The target is the ribosomal silencing factor RsfS from Bacillota.

Target sequence: MEKILDLILEAVDNKHGKDTVHIALTDAFTDHFIITTGNSPAQTQAIADEVERVMGKENIYVEQREGYREGSWILLDFGNIILHVFLPEQRQYYSLEKLWQ

Starting nanobody, numbered sequentially along the chain: QVQLAESGGGLVQAGGSLRLSCAASGRTGSIVGLGWFRQAPGKERDFVAGINLLEAASYYADSVKGRFTITRDNYKNTLYLQMDSLKPEDTAVYYCKGVRGPPEPGEEPEVWGQGTLVTVSS

Computed backbone of the complex, before any changes:
Amino acid sequence: MEKILDLILEAVDNKHGKDTVHIALTDAFTDHFIITTGNSPAQTQAIADEVERVMGKENIYVEQREGYREGSWILLDFGNIILHVFLPEQRQYYSLEKLWQ
Amino acid sequence: QVQLAESGGGLVQAGGSLRLSCAASGRTGSIVGLGWFRQAPGKERDFVAGINLLEAASYYADSVKGRFTITRDNYKNTLYLQMDSLKPEDTAVYYCKGVRGPPEPGEEPEVWGQGTLVTVSS
């Protein structure tokens, strides 16, 4: 698991993801979020593409992909690891206010 | 494609404690927020407490701060609400809410459980 997370973080960095964080959602490592920001839909797509490419070399394939075409918020679900790639405006918009309204 | 199931409601005397559970099943990977709302008879549904998973941060309504604690199960997508120092005004149906993202056409961004009744007697 730690090796796979490191590969994802490296792939994100290679495509210049910004403000990248890893959140372990449980102490038992059941769910991990990796969250990063790209400055354009083309960059968010490039980050997602690179992560899929690197994971594919490990025989880990995305189970579900959402938001790729628009590129404002892309979700790649690899099972127990979820990658979120945001445009800056989308990342700020979904921080506090929208979850509880 | 995500289901939420609440449990743990019941009757308790004022000053007592109760622990609610919300189990998430289905395609839970898209969940970015989990929280609790409550609705007293004839009232609107009010926010109680929630976790923003994108920030790993918890939030509480002023009326429950210091008395209620939200936690998550280490093994499963199960959210808990520990309710201490209960008051008769806490009587309500408690609902678990999940927020999914990213927004997709034809998909509802919010998922609700069926609710669990909490009655606090004086």
């Amino acid at each position: 698991m730690e090796k796979i997370l490191d590969l994802i973080l490296e792939a994100v960095d290679n495509k210049h993801g910004k403000d990248t964080v890893h959140i372990a959602l449980t102490d038992a490592f059941t769910d991990h979020f990796i969250i990063t920001t790209g400055n354009s839909p083309a960059q968010t797509q490039a980050i997602a593409d690179e992560v899929e490419r690197v994971m594919g070399k490990e025989n880990i394939y995305v189970e579900q992909r959402e938001g790729y075409r628009e590129g404002s918020w892309i979700l790649l679900d690899f099972g127990n690891i979820i990658l979120h790639v945001f445009l800056p405006e989308q990342r700020q918009y979904y921080s506090l206010e929208k979850l509880w309204q | 494609q995500v289901q939420l199931a609440e449990s743990g409601g019941g009757l308790v005397q004022a000053g007592g404690s109760l622990r609610l559970s919300c189990a998430a099943s289905g395609r839970t990977g898209s969940i970015v927020g989990l929280g609790w709302f409550r609705q007293a008879p004839g009232k609107e549904r009010d926010f109680v407490a929630g976790i923003n998973l994108l920030e790993a941060a918890s939030y509480y309504a002023d009326s429950v701060k210091g008395r209620f604690t939200i936690t998550r199960d280490n093994y499963k997508n199960t959210l808990y609400l520990q309710m201490d120092s209960l008051k008769p005004e806490d009587t309500a149906v408690y609902y678990c809410k999940g927020v999914r993202g990213p927004p997709e056409p034809g998909e509802e961004p919010e998922v609700w459980g069926q609710g669990t009744l909490v009655t606090v007697s004086s």

All structures and binding effects here are predictions from modelled interfaces, and none is measured.

G33->I is predicted to be favorable for binding. This CDR1 glycine only grazes target L99 and W100, whereas isoleucine rests against K98 and L99. A branched hydrocarbon suits both the leucine and the aliphatic stem of the lysine, so it probably fills space that glycine leaves empty. Binder R72 gives up its salt bridge to target D31, but the design still becomes the template.

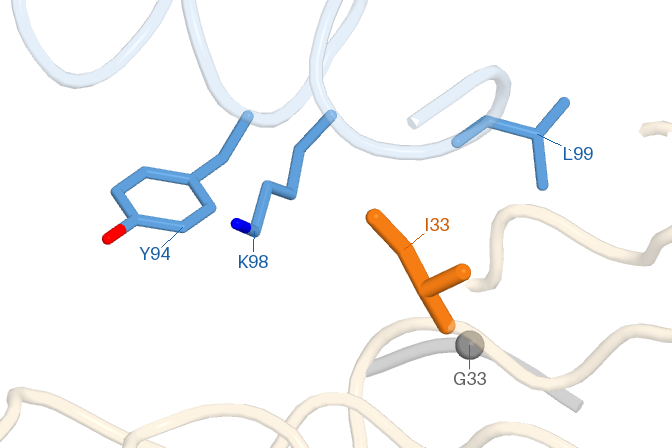
G33->I beside target Y94, K98 and L99, with the old side chain gray, the new one orange and target residues blue. Only one of the repeated predictions is pictured each time, with dashes for its possible hydrogen bonds; the discussion ignores those that don't recur across predictions.

As a result of I33->G + R100->Y, predicted affinity is lost. Position 33 goes back to brushing target L99 and W100, and binder F47 comes off L99. Neither residue at CDR3 position 100 makes a steady contact, so I suspect the missing isoleucine, which stays in the template.

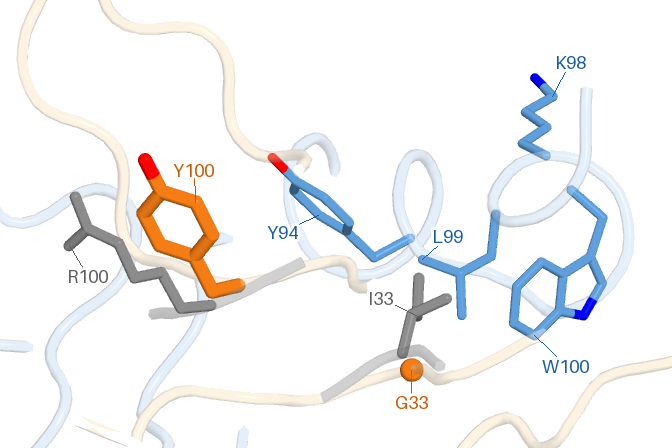
I33->G + R100->Y with target Y94, K98, L99 and W100.

Introducing R27->P + I33->V is expected to lower binding. In CDR1, arginine hydrogen-bonds to target Q64 and forms a salt bridge with E66, and proline can do neither. The shorter valine lies on target L99 and W100 but no longer on K98. Either swap could be responsible, and neither is kept.

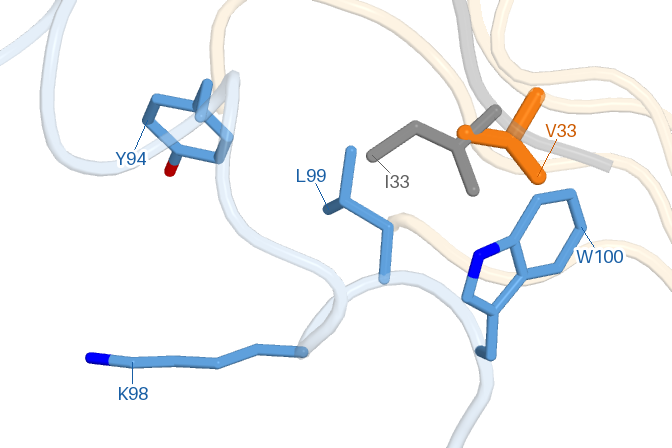
I33->V with target Y94, K98, L99 and W100.

The way I read the prediction, L53->M + Y59->D is a loss for binding. Both sit in CDR2. Methionine keeps leucine's contact with target F33 but drops A28. Aspartate hardly reaches target W100, where tyrosine covered both L99 and W100. Replacing a ring with a small charged group on that greasy patch looks costly, though the swaps are not tested separately.

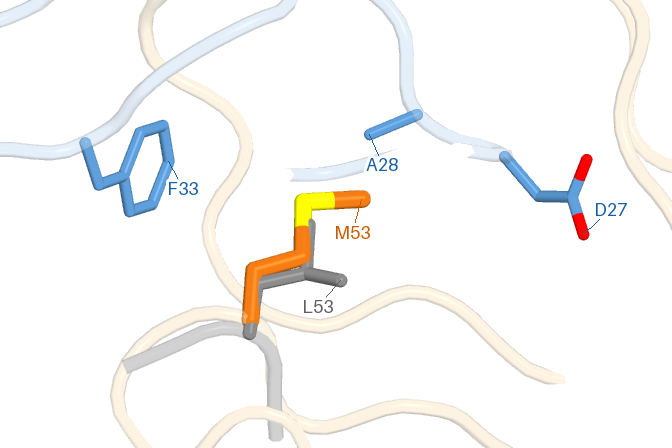
L53->M with target D27, A28 and F33.

G29->W is computed to be neutral for binding. The CDR1 glycine makes only glancing contacts, while the indole lies against target Q64 and L75. However, binder R27 loses its hydrogen bond to Q64, and binder V32 leaves target F33. The gains and losses may cancel, and the template is unchanged.

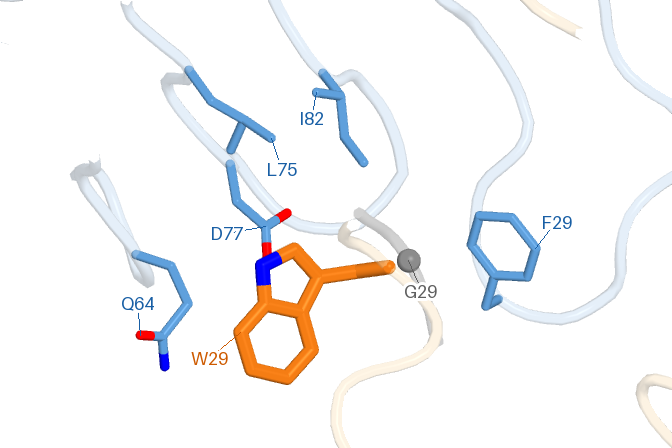
G29->W with target F29, Q64, L75, D77 and I82.

With E55->D, modelled affinity is neither gained nor lost. The CDR2 glutamate touches and hydrogen-bonds to target S95, while aspartate, one methylene shorter, just skims I23. That hydrogen bond apparently contributes little. The template retains glutamate.

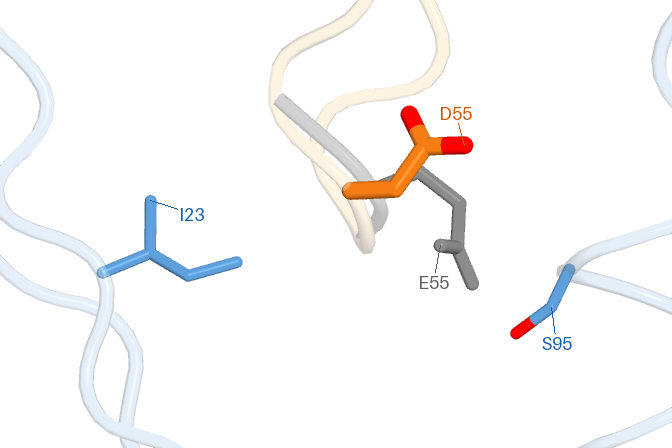
E55->D with target I23 and S95.

Introducing V99->T should lower binding, according to the prediction. This CDR3 valine sits against target Y94 and K98, and threonine holds only K98. Binder K97 also loses its hydrogen bond to the backbone of target K98. Trading a methyl for a hydroxyl seems to loosen the local fit in this template, so valine stays.

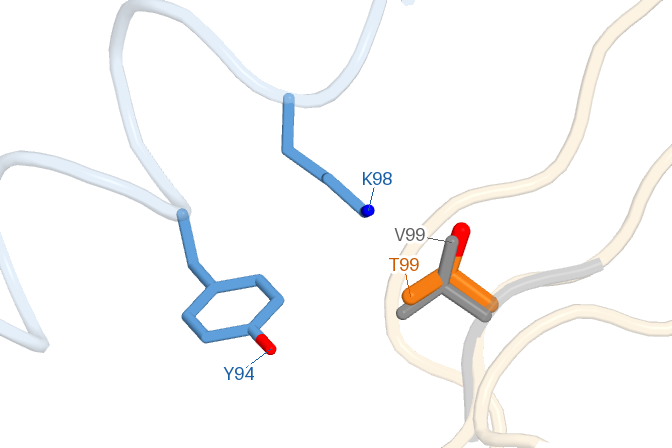
V99->T with target Y94 and K98.

As I see the model, G29->V is a non-event for binding. Valine turns a faint contact with target I82 into proper packing, while binder L53 slips off target A28. As with tryptophan, extra bulk here is tolerated without a net benefit, and the swap is not carried forward.

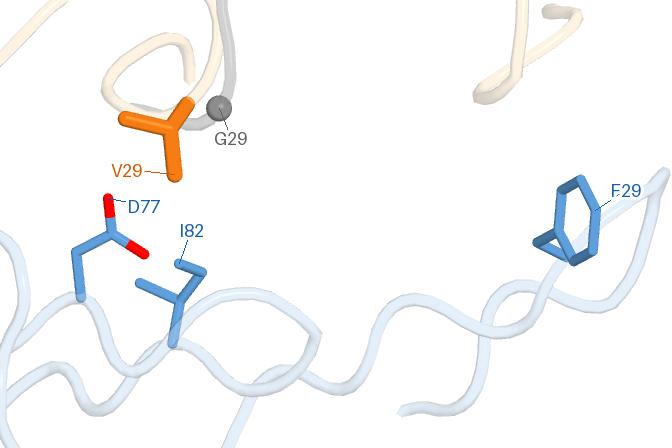
G29->V with target F29, D77 and I82.

G29->W + E110->D is favorable for predicted binding. Where glycine offered little, tryptophan now spans target Q64, E66 and L75, again at the expense of binder R27's hydrogen bond to Q64. In CDR3, aspartate keeps glutamate's salt bridge to target K98 but sheds its packing there. Since tryptophan alone was neutral, the shorter acid probably matters, by itself or together with the indole. Both enter the template.

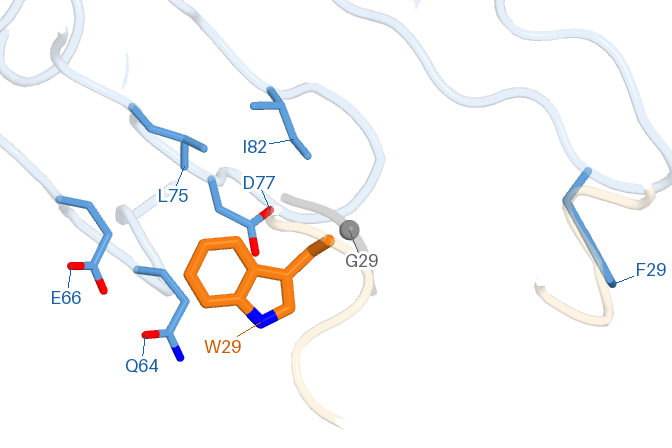
G29->W with target F29, Q64, E66, L75, D77 and I82.

As a result of V99->T + R100->Y, computed affinity is gained. This time threonine preserves both of valine's contacts, with target Y94 and K98, while position 100 has no steady partner before or after. Binder P109 settles onto Y94, and binder E104 no longer lies near the like-charged target E66. Threonine alone hurt in the earlier template, so I would guess at a context-dependent adjustment of CDR3, but the contacts cannot assign the credit. The pair is carried forward.

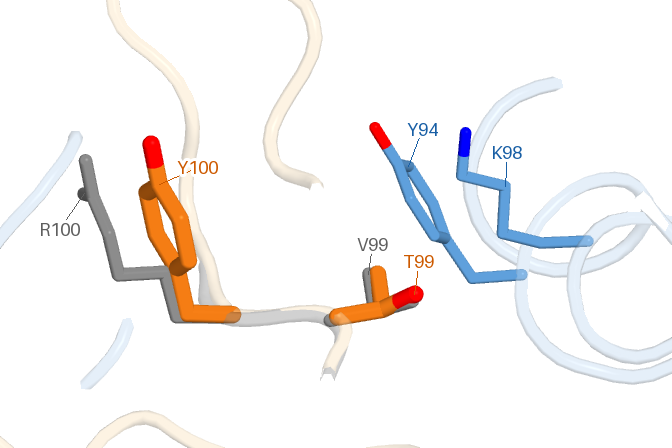
V99->T + R100->Y with target Y94 and K98.

Introducing L54->M + P109->A is predicted to reduce binding. The CDR2 leucine nestles among target F33, I35, H84, F86 and Y94, and unbranched methionine loses F33 and H84. In CDR3, alanine scarcely reaches the Y94 ring that proline rested on, and binder E108 loses its salt bridge to target K98. Both swaps thin the packing, and the template stands.

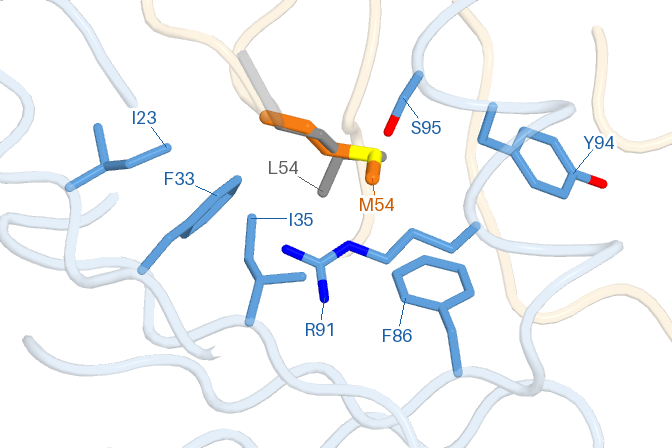
L54->M with target I23, F33, I35, F86, R91, Y94 and S95.

To my eye, Y59->W + T99->Y is a large loss for modelled binding. Tryptophan only brushes target W100, giving up tyrosine's hold on L99 and W100. The new ring at binder position 99 lies on target L99 instead of Y94 and K98, and binder I33 is displaced from K98 and L99. Crowding around this helix is a plausible cause, though I cannot say which ring is more to blame. Neither is adopted.

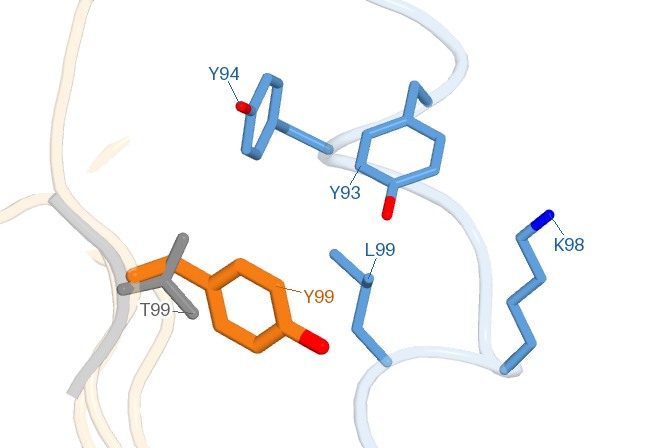
T99->Y with target Y93, Y94, K98 and L99.

I31->G + P103->I is unfavorable for binding in the prediction. CDR1 position 31 is only marginally in touch with target F33 either way. The CDR3 proline, though, lies against target W73, and isoleucine finds no steady partner. Binder E108 and P109 also let go of target K98 and Y94. Proline fits well against aromatic faces, so its removal is my main suspect, although glycine could also loosen CDR1. The template is kept.

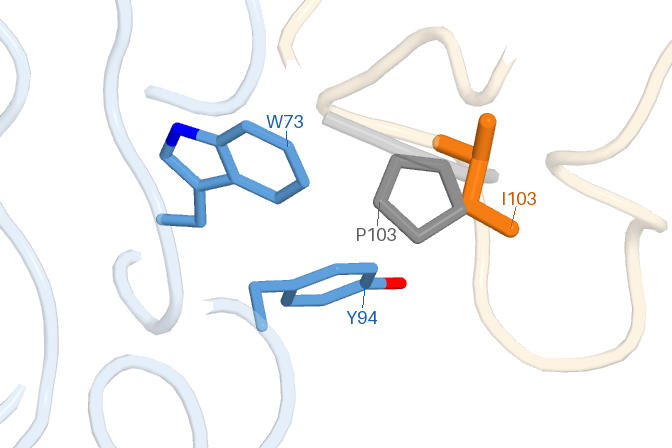
P103->I with target W73 and Y94.

As a result of P102->V, a great deal of predicted affinity is lost. This CDR3 proline is tucked against target E66, G67, W73, I74 and L75. With valine, the nanobody cannot be placed reliably at all, so there are no new contacts to interpret. Valine is similar in size, which suggests that the ring's shape or its restraint on the backbone is what counts. Proline stays.

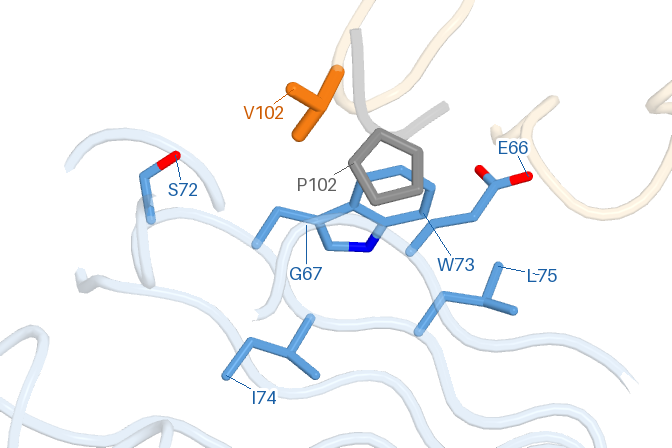
P102->V with target E66, G67, S72, W73, I74 and L75.

Introducing L53->F + K97->E lowers the computed binding. Phenylalanine keeps leucine's contact with target F33 and adds F29. At the base of CDR3, glutamate removes a like-charge approach to target K98, but it loses lysine's hydrogen bond to the Q101 backbone and makes no lasting contact. Binder F37 also parts from target W100 and Q101. The looser hold on the target's tail may outweigh the apparent gains, and the pair is dropped.

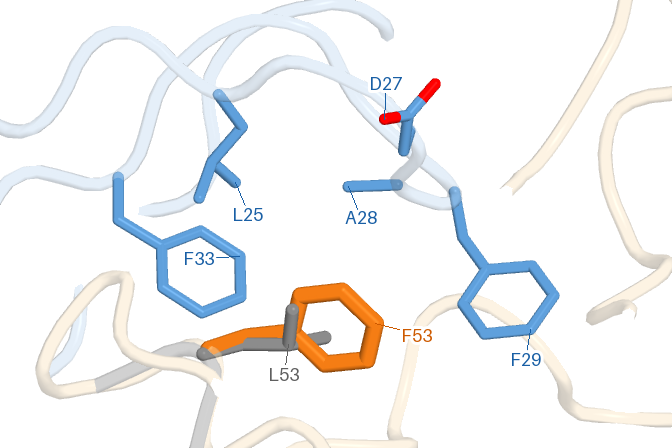
L53->F with target L25, D27, A28, F29 and F33.

The way I see it, N52->R + P109->T is a predicted loss for binding. The CDR2 asparagine hydrogen-bonds to the backbone of target Y94 and S95, whereas the longer arginine reaches the K98 backbone instead. Threonine gives up proline's seat on Y94 and only grazes K98. Binder F37, Y59 and K97 lose contacts along the same stretch, suggesting a shifted fit that either swap could cause. The template is unchanged.

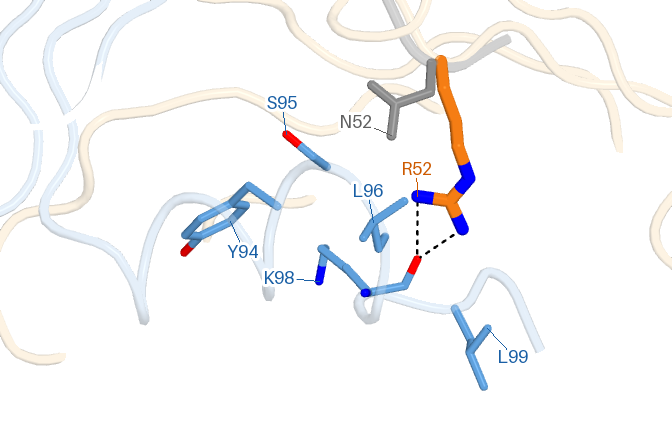
N52->R with target Y94, S95, L96, K98 and L99.

The best design overall carries G29->W + G33->I + V99->T + R100->Y + E110->D. Its predicted binding is far better than the starting nanobody's, and its interface is modelled with confidence.

Final sequence: QVQLAESGGGLVQAGGSLRLSCAASGRTWSIVILGWFRQAPGKERDFVAGINLLEAASYYADSVKGRFTITRDNYKNTLYLQMDSLKPEDTAVYYCKGTYGPPEPGEEPDVWGQGTLVTVSS

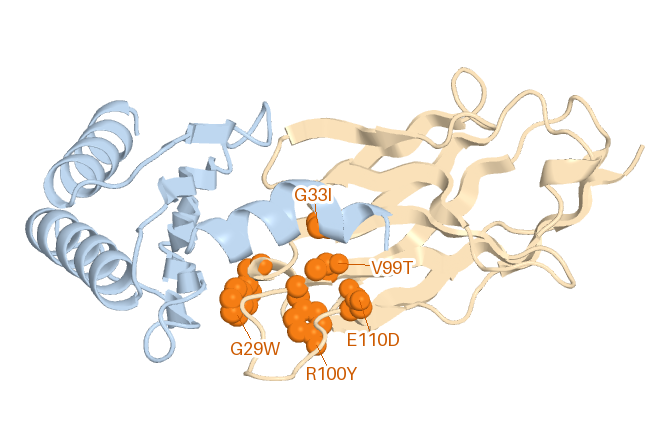
The whole final complex, with the target pale blue, the binder pale orange and side chains that differ from the start as orange spheres.

The predictions favor a binder that grips both the target's C-terminal helix and its strands. On the helix, target K98, L99 and W100 want close nonpolar packing, supplied by isoleucine at binder position 33 and the rings of F37, F47 and Y59. Binder position 99 does best with a compact side chain against target Y94 and K98, with the choice of valine or threonine depending on context. The favored design also offers the acids E108 and D110 to target K98, N52 to the helix backbone and P109 to target Y94.

On the strands, the clearest preference is for proline at binder position 102, against target W73 and its neighbors. P103 beside it, branched L54 in the patch around target F33, I35 and F86, and R27 paired with target E66 also look worth keeping, though that evidence comes from paired swaps. Binder positions 29 and 55 are more forgiving, and W29 pays off only alongside D110.

The predictions argue most directly against replacing P102 or leaving position 33 empty. Less directly, they disfavor larger rings at 59 and 99 together, an acid at 59 or 97, and removing the prolines that rest on the target's aromatic rings.